# Substitutions in a minibinder against an Rx N-terminal domain-containing protein

Target, an Rx N-terminal domain-containing protein from Mesangiospermae: MDEVTQAVENLKKEWSQAVEQLEVCIAAIESCGKMGKGTEEAMSLPRLNGSAQDALQLLNALQCRLDLLAEQLPTFEEVQSGQATLGSWKEQYQRLRVNLRSANLQAKANIGKAAQEEV

Starting binder: MEIEELAKELAEAQKEFKKLLPKIKKMSKKFSKASENGGKSAEAILKVVELINELFDARDKIFDLEDELEKLAKASKR

Modelled complex:
């Protein structure tokens, strides 16, 4: 297998793993505050956001690496496919970023409500 | 806004993000150790919420600036 083709396949695997990590973090963040334990949930948010931001940074780096590698693929069809994948990744990245912000806004609202109730 | 000014603003936003993220991770550890102190925990919660908001503001600014710079770069190469 061509070295550039193998590198692109490795990038796709790294992308999928980072997306999964980020989606798990988003879901966990969104769930913060729903159990009515404001202080305990606040303890989870910094860790989850740190992990989520690390995943976002990795996704951004993978986009840059694919951008450089896609033009080096051995056939025109593979170059076009790599560029289409990059476009798809940019759209997915934007959705994930928006979803992460939305999840944190939900968590903040839930924690604020839970803190009132615990008093 | 000119490309040079956007790049300067992006560098400033990235610097703010790089400062905020370690602070938030440190608060997580501090929080874990102080979980039994009610007064300390309440103050820590408020600071964590504030820092997370600042982190999102920085991330959103980075995204907007990167998007704007990408659009300008494409326009100049056409």
């Amino acid at each position: 297998m061509d070295e550039v083709t193998q590198a692109v396949e490795n990038l796709k695997k790294e992308w999928s793993q980072a997306v999964e990590q980020l989606e798990v973090c988003i879901a966990a963040i969104e769930s913060c505050g729903k159990m009515g334990k404001g202080t305990e949930e606040a303890m989870s948010l910094p860790r989850l956001n740190g992990s989520a931001q690390d995943a976002l940074q990795l996704l951004n780096a993978l986009q840059c690496r694919l951008d450089l590698l896609a033009e080096q693929l051995p056939t025109f069809e593979e170059v076009q496919s790599g560029q289409a994948t990059l476009g798809s990744w940019k759209e997915q990245y934007q959705r994930l970023r928006v979803n992460l912000r939305s999840a944190n806004l939900q968590a903040k609202a839930n924690i604020g409500k839970a803190a009132q109730e615990e008093v | 806004m000119e490309i040079e000014e956007l790049a300067k603003e992006l560098a400033e936003a990235q610097k703010e993000f790089k400062k905020l993220l370690p602070k938030i991770k440190k608060m997580s550890k501090k929080f874990s150790k102080a979980s039994e102190n009610g007064g300390k925990s309440a103050e820590a919660i408020l600071k964590v919420v504030e820092l997370i908001n600042e982190l999102f503001d920085a991330r959103d600014k980075i995204f907007d600036l990167e998007d704007e710079l990408e659009k300008l770069a494409k326009a100049s190469k056409r």

Structures and outcomes were computed rather than measured, with each substitution's effect inferred from how a model rated the predicted interface.

## Variant 1

Ile52Tyr + Leu55Tyr ranked about level with the baseline, the starting binder. Tyr52 rested on target Pro46 instead of Leu45, while Tyr55 lost leucine's contact with target Gln53. The binder's Lys25 also lost its salt bridge to target Asp54.

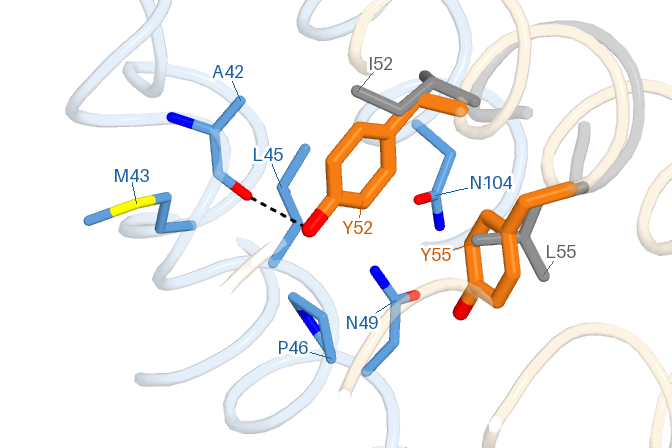
Ile52Tyr + Leu55Tyr near target Leu45, Pro46 and Asn49, with the old binder overlaid on the new pose (old side chains gray, new orange, target residues blue). Only one of the repeated predictions is pictured each time, with dashes for its possible hydrogen bonds; the discussion ignores those that don't recur across predictions.

## Variant 2

Ser28Asn + Phe31Tyr + Asn53Asp left the ranking essentially unchanged. In a shifted pose, Asn28 stayed on target Pro46, and Tyr31 kept target Met43 while hydrogen bonding to the Thr39 backbone. Asp53 only grazed target Lys108, and the salt bridge to target Asp54 disappeared, so gains and losses may have cancelled.

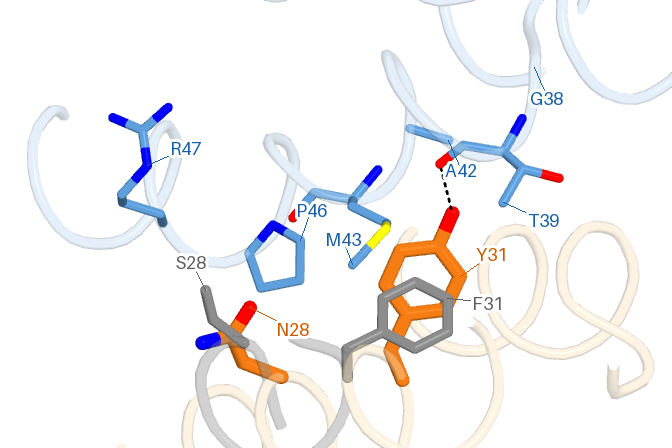
Phe31Tyr + Ser28Asn near target Thr39, Met43 and Pro46.

## Variant 3

Phe63Tyr made no real difference to the ranking. The ring, on the binder's second helix, added target Tyr93 to its contacts with Gln94 and Arg97, but packing against target Leu45, Pro46 and Gln53 was lost elsewhere.

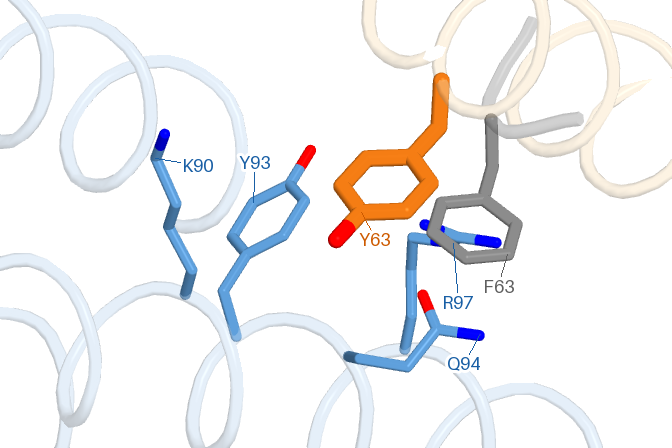
Phe63Tyr beside target Tyr93, Gln94 and Arg97.

## Variant 4

With Glu66Asp, the binder was about as likely to bind, by the model. Glutamate had only brushed target Asn60, and the shorter aspartate found no lasting partner, so little was at stake.

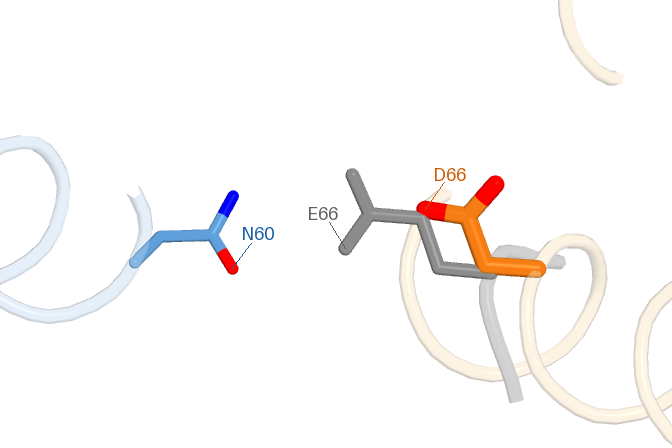
Glu66Asp near target Asn60.

## Variant 5

Leu21Asn + Glu66Leu + Glu70Tyr ranked lower, and the model could not place the binder reliably. Glu70 had formed a salt bridge with target Lys90, which tyrosine cannot do, and Leu21 had lain loosely by target Gly50, Gln53 and Asp54. Losing the charge or the leucine could have mattered, but neither was tested alone.

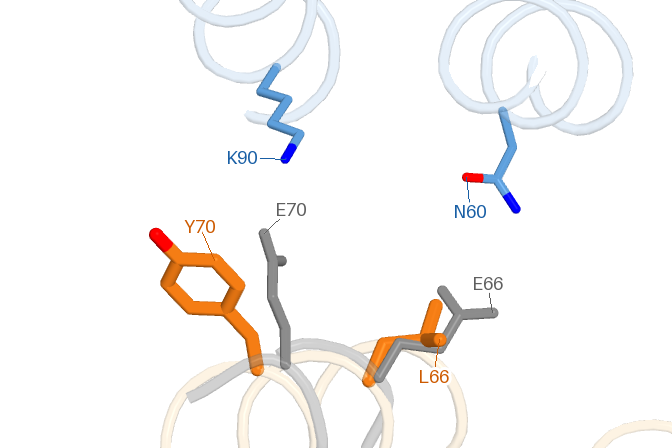
Glu70Tyr + Glu66Leu near target Asn60 and Lys90, with the variant overlaid on the earlier pose.

## Variant 6

Ile24Leu + Phe31Leu scarcely moved the ranking. On the binder's first helix, Leu24 kept target Pro46 and added Asn49, whereas the smaller Leu31 only skimmed target Met43, where phenylalanine had packed.

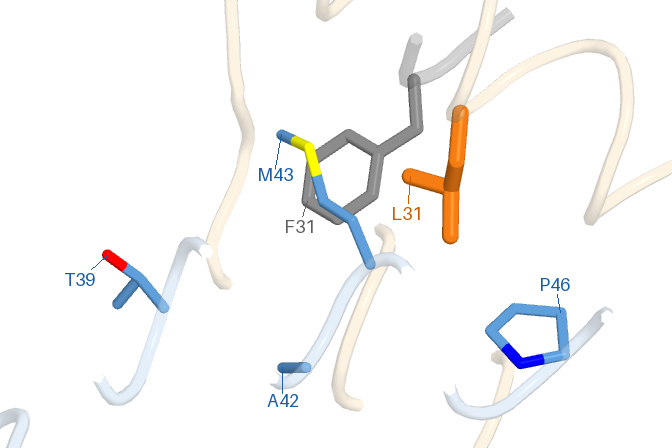
Phe31Leu near target Met43 and Pro46.

## Variant 7

Phe31Trp + Ile45Leu + Leu55Lys was less likely to bind, by the model, and gave no dependable pose. The replaced residues had covered target Met43, Thr39 and Ala42, and Gln53, respectively. With no new contacts to inspect, the cause was unclear.

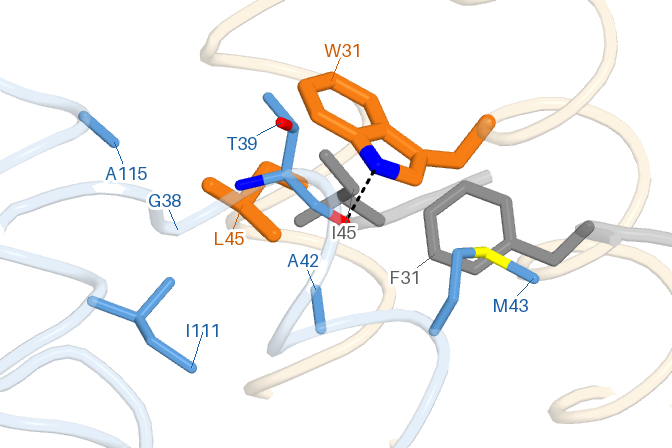
Ile45Leu + Phe31Trp near target Thr39, Ala42 and Met43.

## Variant 8

Phe17Val + Phe31Gln + Ile52Leu ranked alongside the baseline. Val17 no longer reached target Gln53, Gln31 sat only loosely by target Met43, and Leu52 traded target Leu45 for Asn49. The contacts do not explain why thinner packing cost so little.

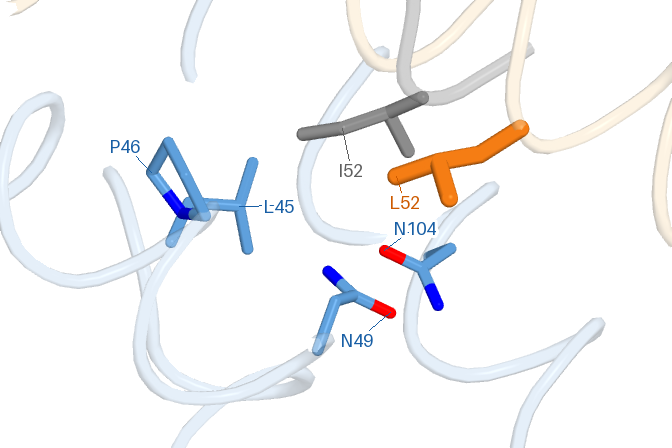
Ile52Leu near target Leu45 and Asn49.

## Variant 9

Val48Phe + Ile52Leu + Phe56Tyr brought no clear change in rank. Phe48 stayed on target Pro46, and Leu52 again met target Asn49. Tyr56 hydrogen bonded to that asparagine and packed against target Gln53 and Leu100, but gave up Arg101 and Asn104, apparently an even trade.

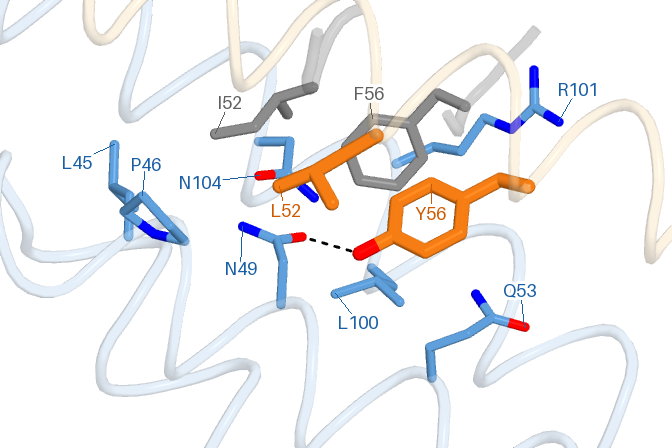
Phe56Tyr + Ile52Leu among target Asn49, Gln53, Leu100 and Arg101.

## Variant 10

Ser35Asn ranked much like the baseline. Both small polar side chains leaned on target Met43, so the interface hardly changed.

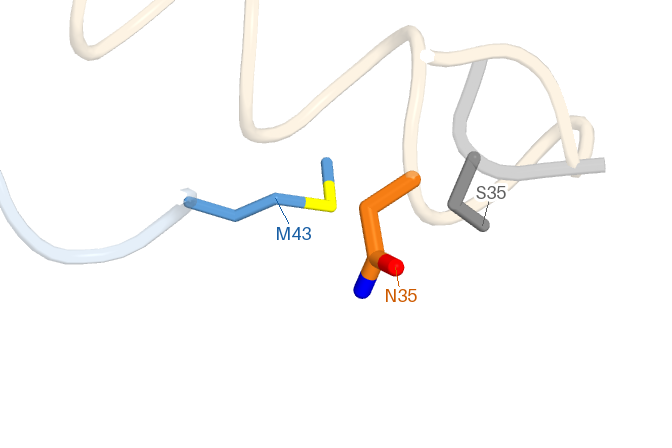
Ser35Asn beside target Met43.

## Variant 11

Ser28Asp + Val49Tyr + Leu55Glu was neither more nor less likely to bind, by the model. The pose shifted, with Asp28 moving from target Pro46 to Met43 and Glu55 from target Gln53 to Asn49. Tyr49 left target Lys108 for Thr39, Ile111 and Ala115. A salt bridge to target Glu118 appeared as the one to Asp54 broke, perhaps offsetting it.

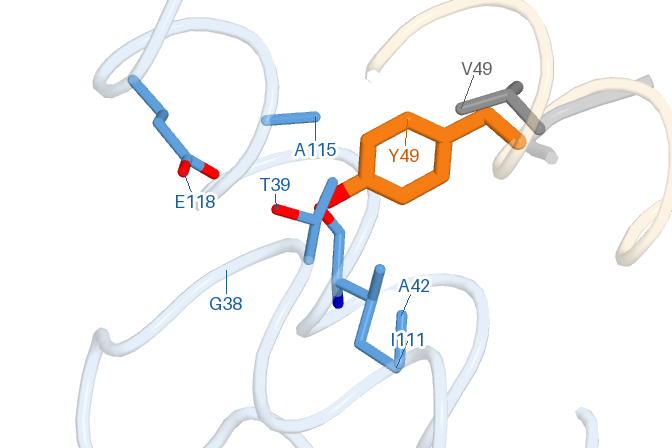
Val49Tyr near target Thr39, Ile111 and Ala115, with the old binder overlaid on the new pose.

## Variant 12

Phe63His left the ranking about where it was. Histidine kept the packing against target Gln94 and Arg97 and added a hydrogen bond to Gln94, suggesting that this polar patch accepted either ring.

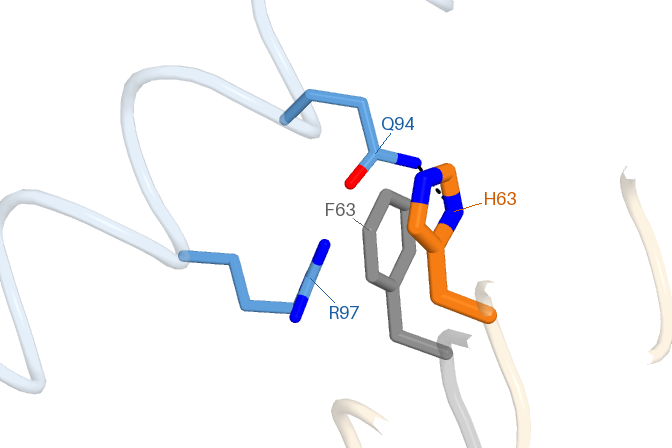
Phe63His beside target Gln94 and Arg97.

## Variant 13

Phe31Trp ranked higher and became the baseline. Phenylalanine had packed against target Met43, while tryptophan covered Ala42 and Pro46 as well. Its broader ring probably buried more of this nonpolar patch than the phenylalanine, tyrosine, leucine or glutamine tried before.

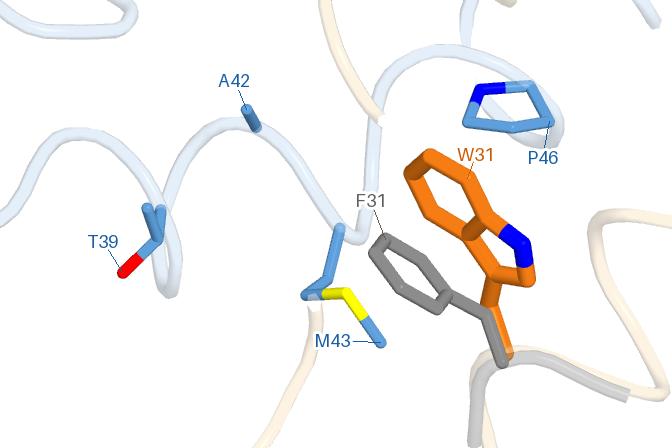
Phe31Trp against target Ala42, Met43 and Pro46.

## Variant 14

Ile45Leu + Val49Phe, added to the Trp31 design, was more likely to bind, by the model, and was carried forward. The pose shifted, taking position 45 from target Thr39 and Ala42 to Ile111. Phe49 kept valine's contact with target Lys108 and added Leu45, Ala107 and Ile111, which the binder's Trp31 also reached.

This hydrophobic cluster plausibly outweighed the lost salt bridge to target Asp54. Since the binder's Trp31 and Leu45 coexisted well here, Leu55Lys became the main suspect in variant 7.

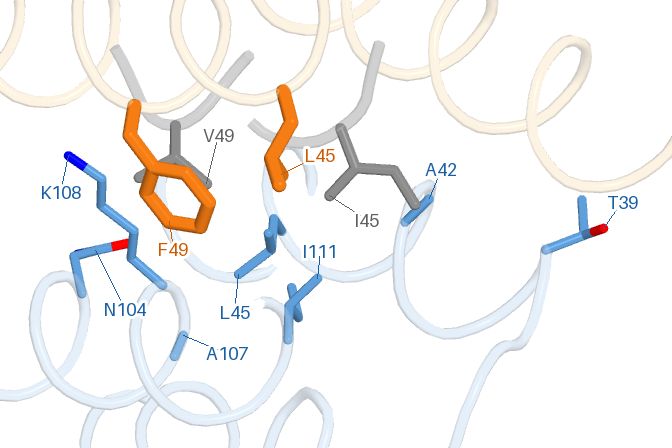
Val49Phe + Ile45Leu near target Leu45, Ala107, Lys108 and Ile111.

## Variant 15

Lys29Arg + Leu55Asp ranked far lower, with no trustworthy pose. Lys29 had lain against target Met43, and Leu55 against target Gln53. Aspartate is short, charged and poor at forming helices, making it the likelier culprit, though it was not isolated. Charge alone would not explain this, since Glu55 was tolerated in variant 11.

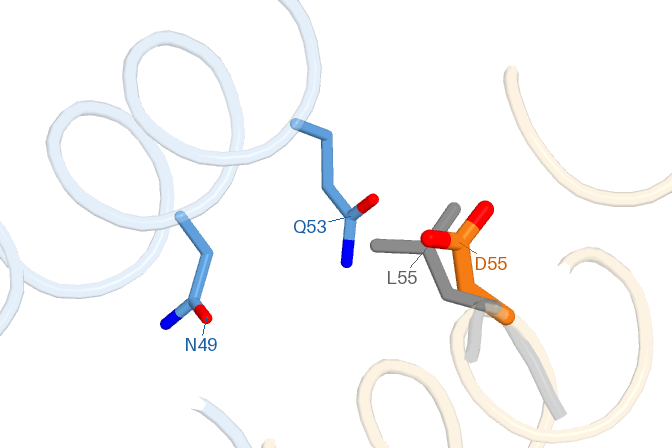
Leu55Asp near target Asn49 and Gln53.

## Variant 16

Phe63Leu ranked on a par with the baseline and was not kept. Leucine held on to target Tyr93 and Arg97 but lost Asn60, so an aromatic ring seemed optional here.

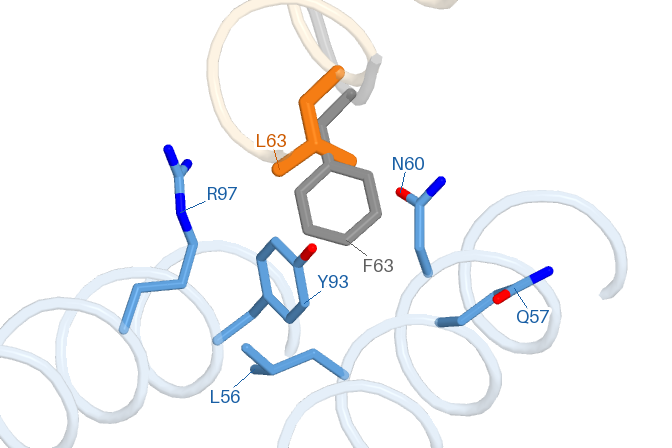
Phe63Leu near target Asn60, Tyr93 and Arg97.

## Variant 17

Ser32His + Leu45Ile + Phe49Asp ranked far higher and became the baseline. Serine had hardly reached target Thr39, whereas His32 hydrogen bonded to it and packed against both it and Met43. The restored Ile45 met target Ala115, where leucine had met Ile111. Asp49 exchanged phenylalanine's broad packing for a salt bridge with target Lys108.

The pose shifted again, bringing the binder's Gln14 onto target Gln53 and Gln57. Better polar pairing may explain the gain, but no single substitution could be credited.

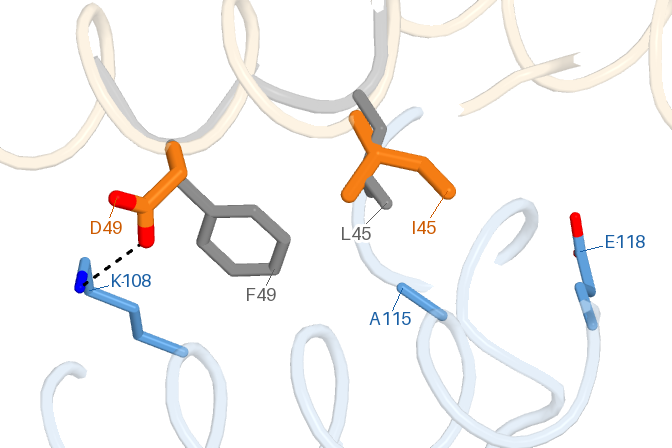
Phe49Asp + Leu45Ile near target Lys108, Ala115 and Glu118, with the old binder overlaid on the new pose.

## The best design and what the target wants

Variant 17 was the best overall, ranking far above the start with a confidently predicted interface. Its net substitutions were Phe31Trp + Ser32His + Val49Asp.

Final binder: MEIEELAKELAEAQKEFKKLLPKIKKMSKKWHKASENGGKSAEAILKVDELINELFDARDKIFDLEDELEKLAKASKR

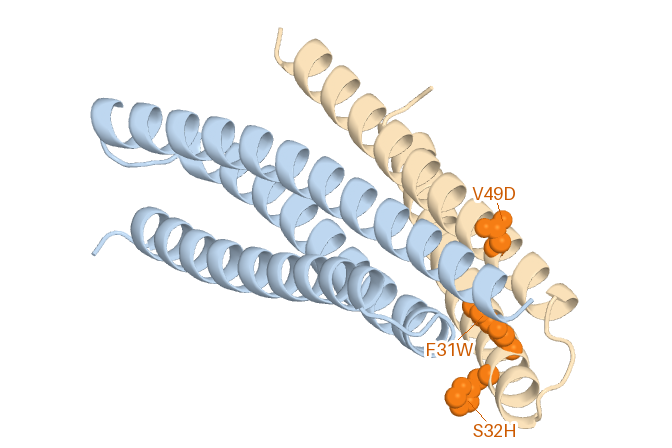
The final complex, with the target pale blue, the binder pale orange and side chains that differ from the start as orange spheres.

The predictions favored a large aromatic at binder position 31, the only site where a lone substitution raised the ranking. In the final pose, Trp31 covered target Gly38, Thr39, Ala42, Ile111 and Ala115 and hydrogen bonded to Glu118. Beside it, the favored combination had a polar ring at 32 for target Thr39 and Met43, an aliphatic residue at 45 for Ala115, and an acid at 49 for Lys108. Phenylalanine at 49 had also been part of a gain, in a different pose.

Along the middle, the binder's Leu21 and Ile24 covered target Pro46, Phe56 lay against target Asn104, Leu105 and Lys108, and Gln14 and Arg59 hydrogen bonded to target Gln53. Complementary charges completed the modelled interface: binder Asp60 paired with target Arg101, Glu66 and Asp67 with target Arg97, and Glu70 with target Lys90. Binder Lys18 met target Asp54, and Lys77 met target Asp67 and Glu71. Many of these positions were never varied, and position 63 accepted every replacement tried.

The predictions argued against lysine or aspartate at binder position 55, and against replacing Leu21, Glu66 and Glu70 together, although each warning came from a combined variant. An extra hydrogen bond often changed nothing, so the safer guide was broad nonpolar coverage at position 31 with matched polar and charged partners along the rest of the interface.